# Fitting a helical minibinder to the surface of HPr

How do you cover a surface that is both greasy and charged? Our site on the phosphocarrier protein HPr sets alanines, branched hydrocarbons and a methionine beside arginines, which carry a positive charge at the end of a largely nonpolar stem. A binder has to accommodate both chemistries in a small space.

Here is the target: MGVGSVERAITVAATAGLHARPAAEFVRLASAHPGAVEVRAEGRPPVDGASILGLMTLDVDRGETIVVAVDGPEAEALLDRLEAILDPG

And here is our 64-residue starting binder: TRKEEIEKAFLAFLEFVLEIVSKIRSSSSSSSSSIRTIEKSLDAILFEAAEWYLTEMEKLADEE

A model of the two together, with the target as the first chain:
Amino acid sequence: MGVGSVERAITVAATAGLHARPAAEFVRLASAHPGAVEVRAEGRPPVDGASILGLMTLDVDRGETIVVAVDGPEAEALLDRLEAILDPG
Amino acid sequence: TRKEEIEKAFLAFLEFVLEIVSKIRSSSSSSSSSIRTIEKSLDAILFEAAEWYLTEMEKLADEE
Repeated sequence: MGVGSVERAITVAATAGLHARPAAEFVRLASAHPGAVEVRAEGRPPVDGASILGLMTLDVDRGETIVVAVDGPEAEALLDRLEAILDPG
Repeated sequence: TRKEEIEKAFLAFLEFVLEIVSKIRSSSSSSSSSIRTIEKSLDAILFEAAEWYLTEMEKLADEE
């Protein structure tokens, strides 16, 4: 029973997309989170947000929108930090 | 520059590991517990490389 799951659609605006440094930073935060983090992109299988191999093989480019789902405590705060990595503004 | 060298090293290692994963996936049958174990090991290695990369970049930012 999945209670407390929070999802957010994030458009990747980082110049590198979800590659190299943004992917490394993403995985660092997701790996430290006590709950599950999942990343979904249209037309691709969902991946574990704590898996750098998964993120890189998802092959998300700048301008694409992904859905990040977070379970566990302070999910909204984590999503804020992840969004800042992907859309640094 | 040192930042460019560190980034190049990380990207080259990523590309190397991703190429290995691609070859494993293209040559394997539909499912195999051995393949999942290998990919999990490669993912852990990439995670270590990513942490090295971020740490080195943080050191350089602190020197500025």

Every structure and binding verdict here comes from computation, with nothing measured at the bench.

The binder presents two helices. The first touches the target's Ala20, Ala24, Leu53 and Met56, while the second stretches from the target's Ser51 across to Arg21 and Arg28. We build each variant on the working design, the best so far, and compare the two. Replacements always refer to the binder.

## L14V and E51I

Together, L14V and E51I yield a binder predicted to grip HPr about as firmly as the working design. Leu14, on the first helix, only grazes the target's Ala20 and Met56, whereas valine rests against Met56. On the second helix, isoleucine trades Glu51's salt bridge to the target's Arg28 for nonpolar contact with the same residue. We keep neither.

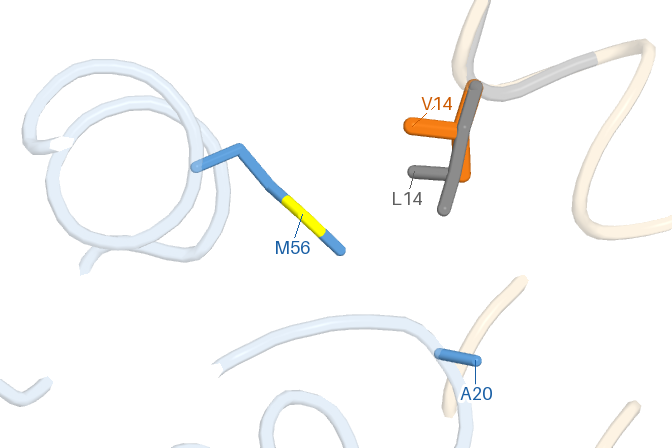
L14V beside the target's Ala20 and Met56, with the old side chain gray, the new one orange and target residues blue. These views use one predicted model apiece and draw its polar contacts as dashes; the discussion ignores those that don't recur across predictions.

## A61E

In the model, A61E seems to favor complex formation. Ala61, near the end of the second helix, has no lasting contact with HPr. Glutamate is longer and negatively charged, and it forms a salt bridge with the target's Arg21, which plausibly explains the gain. A61E enters the working design.

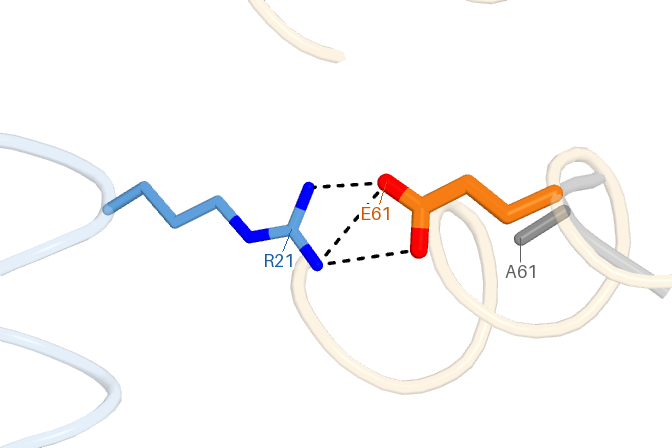
A61E with the target's Arg21.

## M57L

For M57L, the computed verdict is beneficial. One turn back from the binder's Glu61, Met57 only brushes the target's Arg21, but leucine settles against it. The binder's Tyr53 also gains contact with the target's Ala20 and Ala24 and a hydrogen bond to the Arg21 backbone, although the binder's Phe10 loses Ala20. A branched, less flexible side chain may seat this region better. We carry M57L forward.

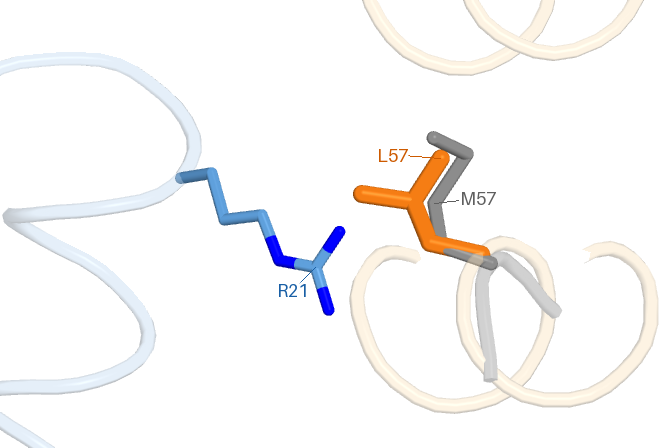
M57L with the target's Arg21.

## I38L and F47R

Think of I38L with F47R as a predicted upgrade. Position 38 makes no steady target contact with either side chain. Phe47, on the second helix, lies against the target's Val27 and Ser31; arginine keeps Val27 and hydrogen-bonds to the backbone of the target's Ala50. That bond is an attractive explanation, but the replacements arrive together, so we cannot divide the credit. Both join the working design.

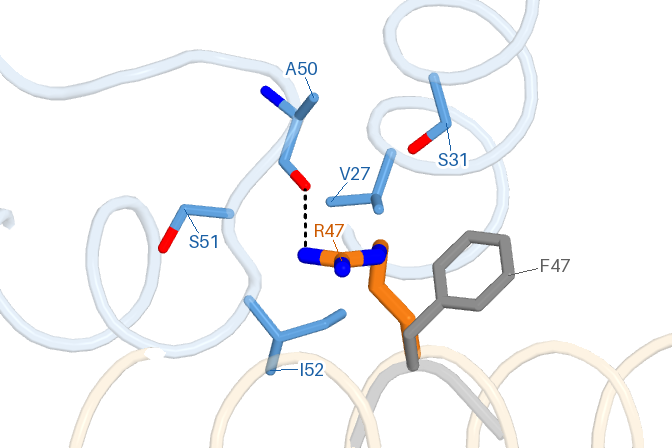
F47R near the target's Val27, Ser31, Ala50, Ser51 and Ile52.

## V17I and D43E

Between the working design and the V17I, D43E variant, the better predicted binder is the working design. On the first helix, Ile17 just reaches the target's Leu53, where valine has no steady contact. Asp43, on the second, hydrogen-bonds to the target's Ser51 and the backbone of Ile52 and Leu53, and glutamate preserves those bonds. The binder's Ala50 loses the target's Ala24, but the cause of the decline is unclear. We discard both.

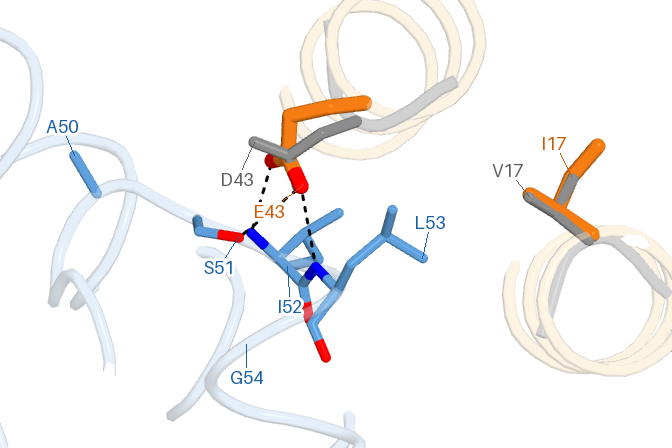
D43E and V17I with the target's Ala50, Ser51, Ile52, Leu53 and Gly54.

## D43E and D62A

D43E with D62A is computed to be unfavorable for binding. Position 62 stays clear of HPr either way. This time Glu43 holds the target's Ser51 and Ile52 but loses Leu53, and the binder's Arg47 and Ala50 slip from the target's Val27 and Ala24, respectively. Suspicion falls on the longer acid, though a pair cannot settle the matter. Neither is kept.

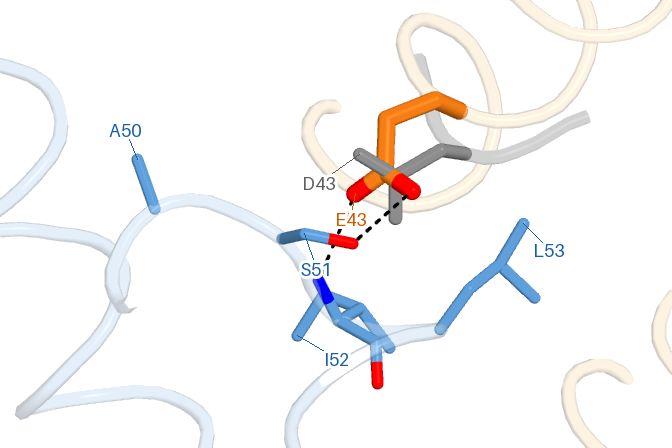
D43E with the target's Ala50, Ser51, Ile52 and Leu53.

## K23A

K23A gives a binder expected to hold HPr about as firmly as before. Neither lysine nor alanine at this first-helix position engages the target, so removing the charge apparently matters little. Lys23 stays.

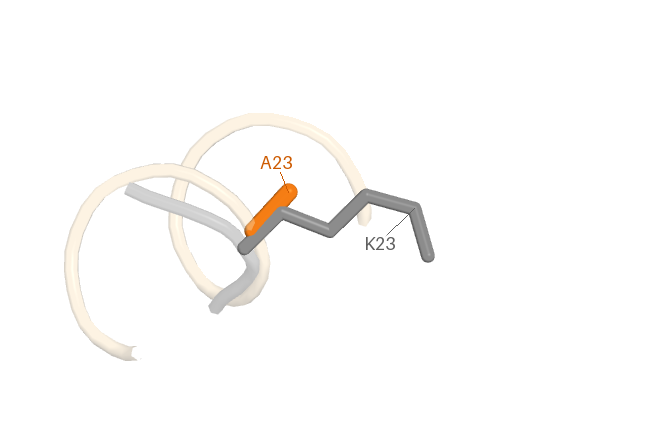
K23A, with no target residue close enough to draw.

## D43E

On its own, D43E seems to disfavor the modelled complex. Glutamate retains all of aspartate's partners. The binder's Leu18 gains the target's Leu53, while its Arg47 again loses Val27. Why should the same charge do worse? Perhaps the extra methylene forces a poorer fit to make the same bonds, although the contacts alone do not show this. We retain Asp43.

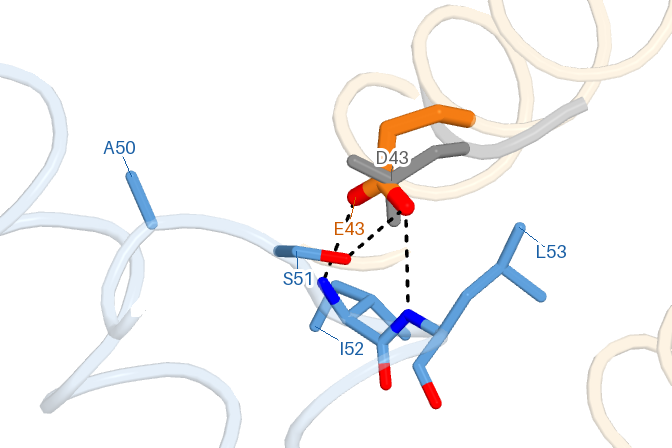
D43E beside the target's Ala50, Ser51, Ile52 and Leu53.

## L57Q

The prediction for L57Q comes back detrimental. Glutamine only skims the target's Arg21, where leucine sits snugly. The binder's Tyr53 loses both its contact with the target's Ala20 and its hydrogen bond to the Arg21 backbone. The binder's Leu54 now touches Arg21, but its Lys3 also approaches that like charge. With methionine and glutamine both trailing leucine, we can infer a preference for branched hydrocarbon here. Leu57 remains.

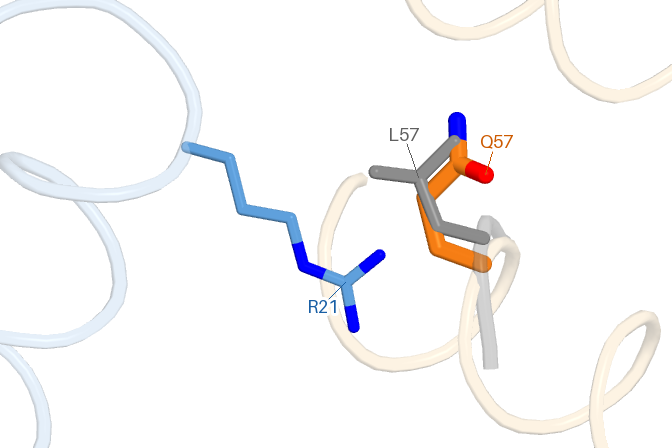
L57Q with the target's Arg21.

## L46A and R47F

Consider L46A with R47F a neutral change in predicted binding. Shrinking Leu46 keeps the target's Leu53 but gives up Ile52, which the binder's Phe10 and Leu14 now touch. Phe47 regains the target's Ser31 and forfeits the backbone bond to Ala50. The binder's Asp43 also loses its bonds to the target backbone. Repacking may offset these losses, so arginine is apparently not indispensable at 47. The working design stands.

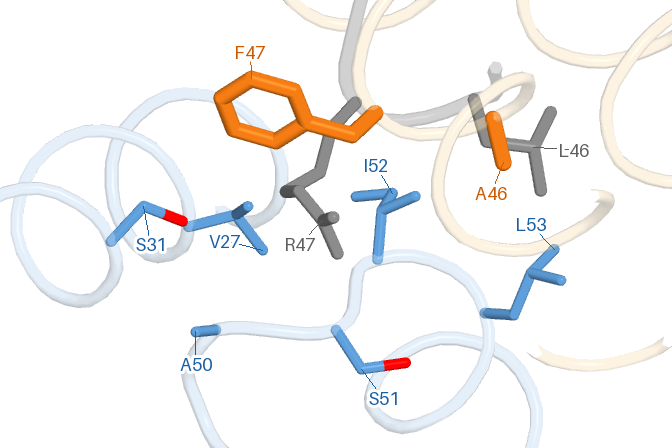
R47F and L46A with the target's Val27, Ser31, Ala50, Ser51, Ile52 and Leu53.

## R47L and E51R

Set against the R47L, E51R variant, the working design is the stronger predicted binder. Leu47 loses the bond to the target's Ala50 backbone and only grazes Val27, Ser31 and Ile52. Arg51 gives up the salt bridge to the target's Arg28 and scarcely meets Ser31. Looser packing and charge reversal could each contribute, and we leave both behind.

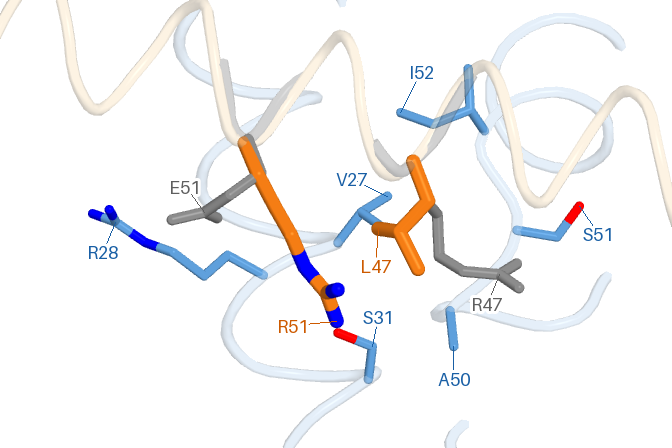
R47L and E51R with the target's Val27, Arg28, Ser31, Ala50, Ser51 and Ile52.

## E51M

E51M is predicted to be neutral for binding. Methionine lies against the target's Arg28 in place of the salt bridge, much as isoleucine does. Nonpolar contact seems an adequate substitute, perhaps because the binder's Glu58 still supplies a countercharge. We stay with Glu51.

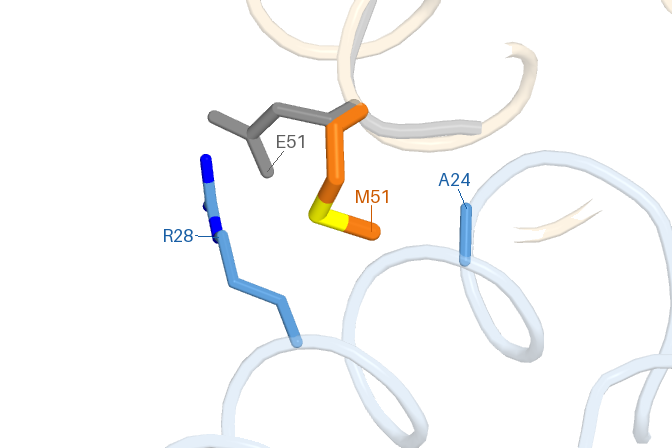
E51M with the target's Ala24 and Arg28.

## E51Y and L54S

E51Y and L54S produce a binder predicted to grip far less firmly. The model cannot place it reliably, so we have no new contacts to interpret. In the working design, Glu51 pairs with the target's Arg28, and Leu54 covers Ala24, Glu25 and Arg28. Small, polar serine probably leaves that patch uncovered, though bulky tyrosine may share the blame. Both are dropped.

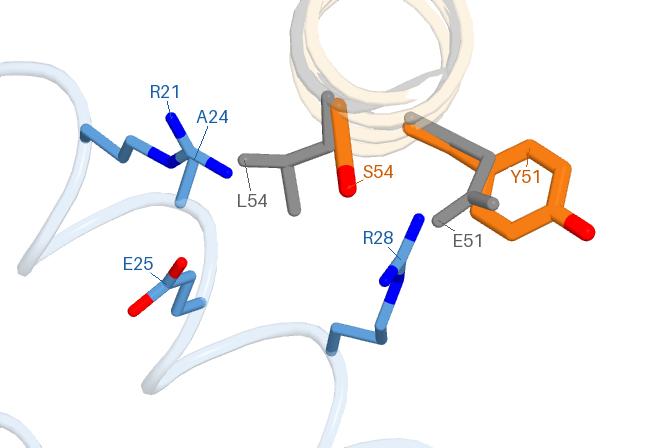
L54S and E51Y, laid onto the earlier design's pose, with the target's Arg21, Ala24, Glu25 and Arg28.

## R47H and L54F

R47H with L54F appears to disfavor the computed complex strongly. His47 keeps the backbone bond to the target's Ala50 and trades Val27 for Ile52. Phe54 touches the same residues as leucine, yet the binder's Glu51 loses its salt bridge, its Ala50 loses the target's Ala24, and its Lys3 nears the target's Arg21. The larger ring may push the helix out of place, but histidine's part is unresolved. We adopt neither.

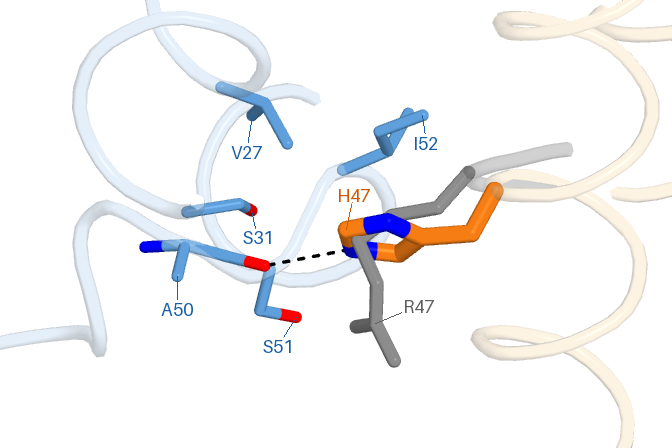
R47H with the target's Val27, Ser31, Ala50, Ser51 and Ile52.

## L14F

The computed verdict on L14F is inconsequential. Leucine now rests on the target's Met56, and phenylalanine adds Leu53. The binder's Phe10 and Leu18 gain the target's Met56 and Thr57, respectively, while its Val21 loses Leu53. This patch seems to accept nonpolar side chains of several sizes without rewarding bulk. Leu14 stays.

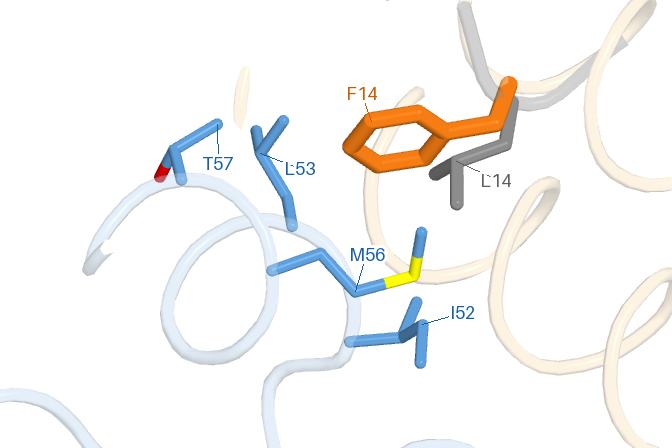
L14F with the target's Ile52, Leu53, Met56 and Thr57.

## E51Q and E58K

Think of E51Q with E58K as a steep downgrade in predicted binding. Both salt bridges to the target's Arg28 vanish, and neither new side chain finds a steady partner. Since methionine is tolerated at 51, the likely trouble is removing both acids, putting a positive charge near the arginine, or both. The glutamates remain.

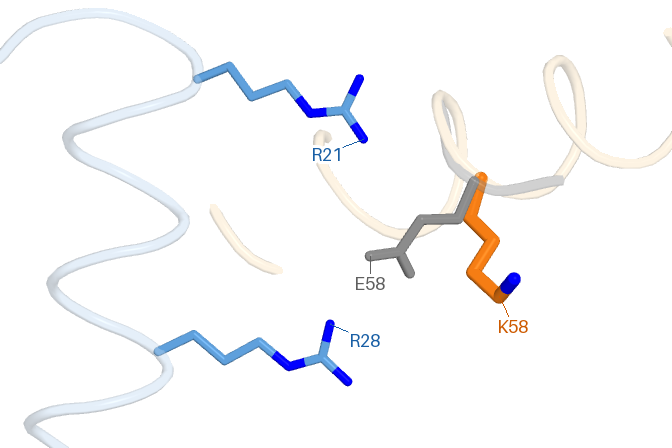
E58K with the target's Arg21 and Arg28.

## E15S

Between the working design and E15S, neither is clearly the better predicted binder. This first-helix position has no steady target contact as glutamate or serine, which fits the indifference. We keep Glu15.

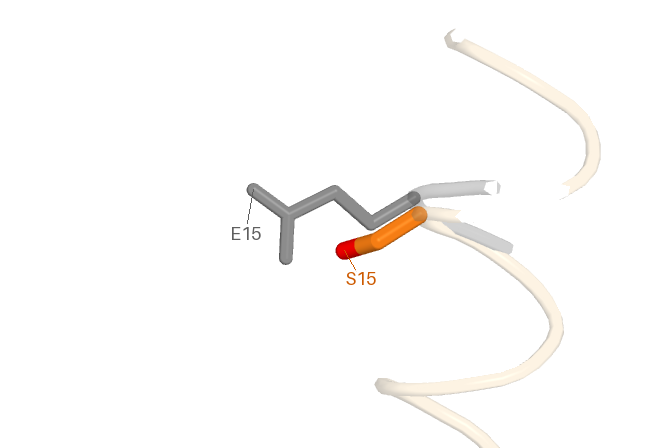
E15S, with no target residue near enough to draw.

## What HPr asks of a binder

The best design overall carries I38L, F47R, M57L and A61E. It is predicted to bind far better than the start, with a confidently modelled interface.

Its sequence is: TRKEEIEKAFLAFLEFVLEIVSKIRSSSSSSSSSIRTLEKSLDAILREAAEWYLTELEKLEDEE

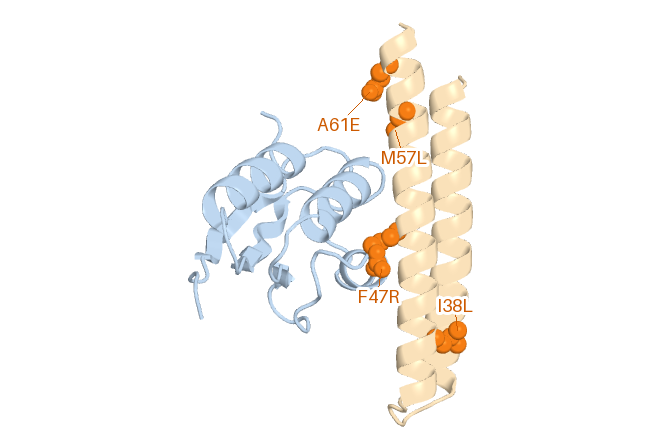
The final complex, with the target pale blue, the binder pale orange and side chains that differ from the start as orange spheres.

The predictions favor meeting each target arginine with both hydrocarbon and acid. The binder's Leu57 and Glu61 do this for Arg21, supported by Tyr53, while Leu54, Glu51 and Glu58 do it for Arg28. Position 51 also accepts methionine when Glu58 is present.

At the target's Ser51 and the neighboring backbone, the models favor the short acid Asp43, with Arg47 bonding to the target's Ala50, although that arginine's benefit is never isolated. Nonpolar binder residues at 11, 14, 18, 21, 46 and 50 cover the remaining greasy surface, with latitude in size at 14.

The predictions advise against lengthening Asp43, putting glutamine at 57, or stripping both acids from the target's Arg28. On the evidence of paired replacements, they also discourage positive charges at 51 or 58 and shrinking or enlarging Leu54.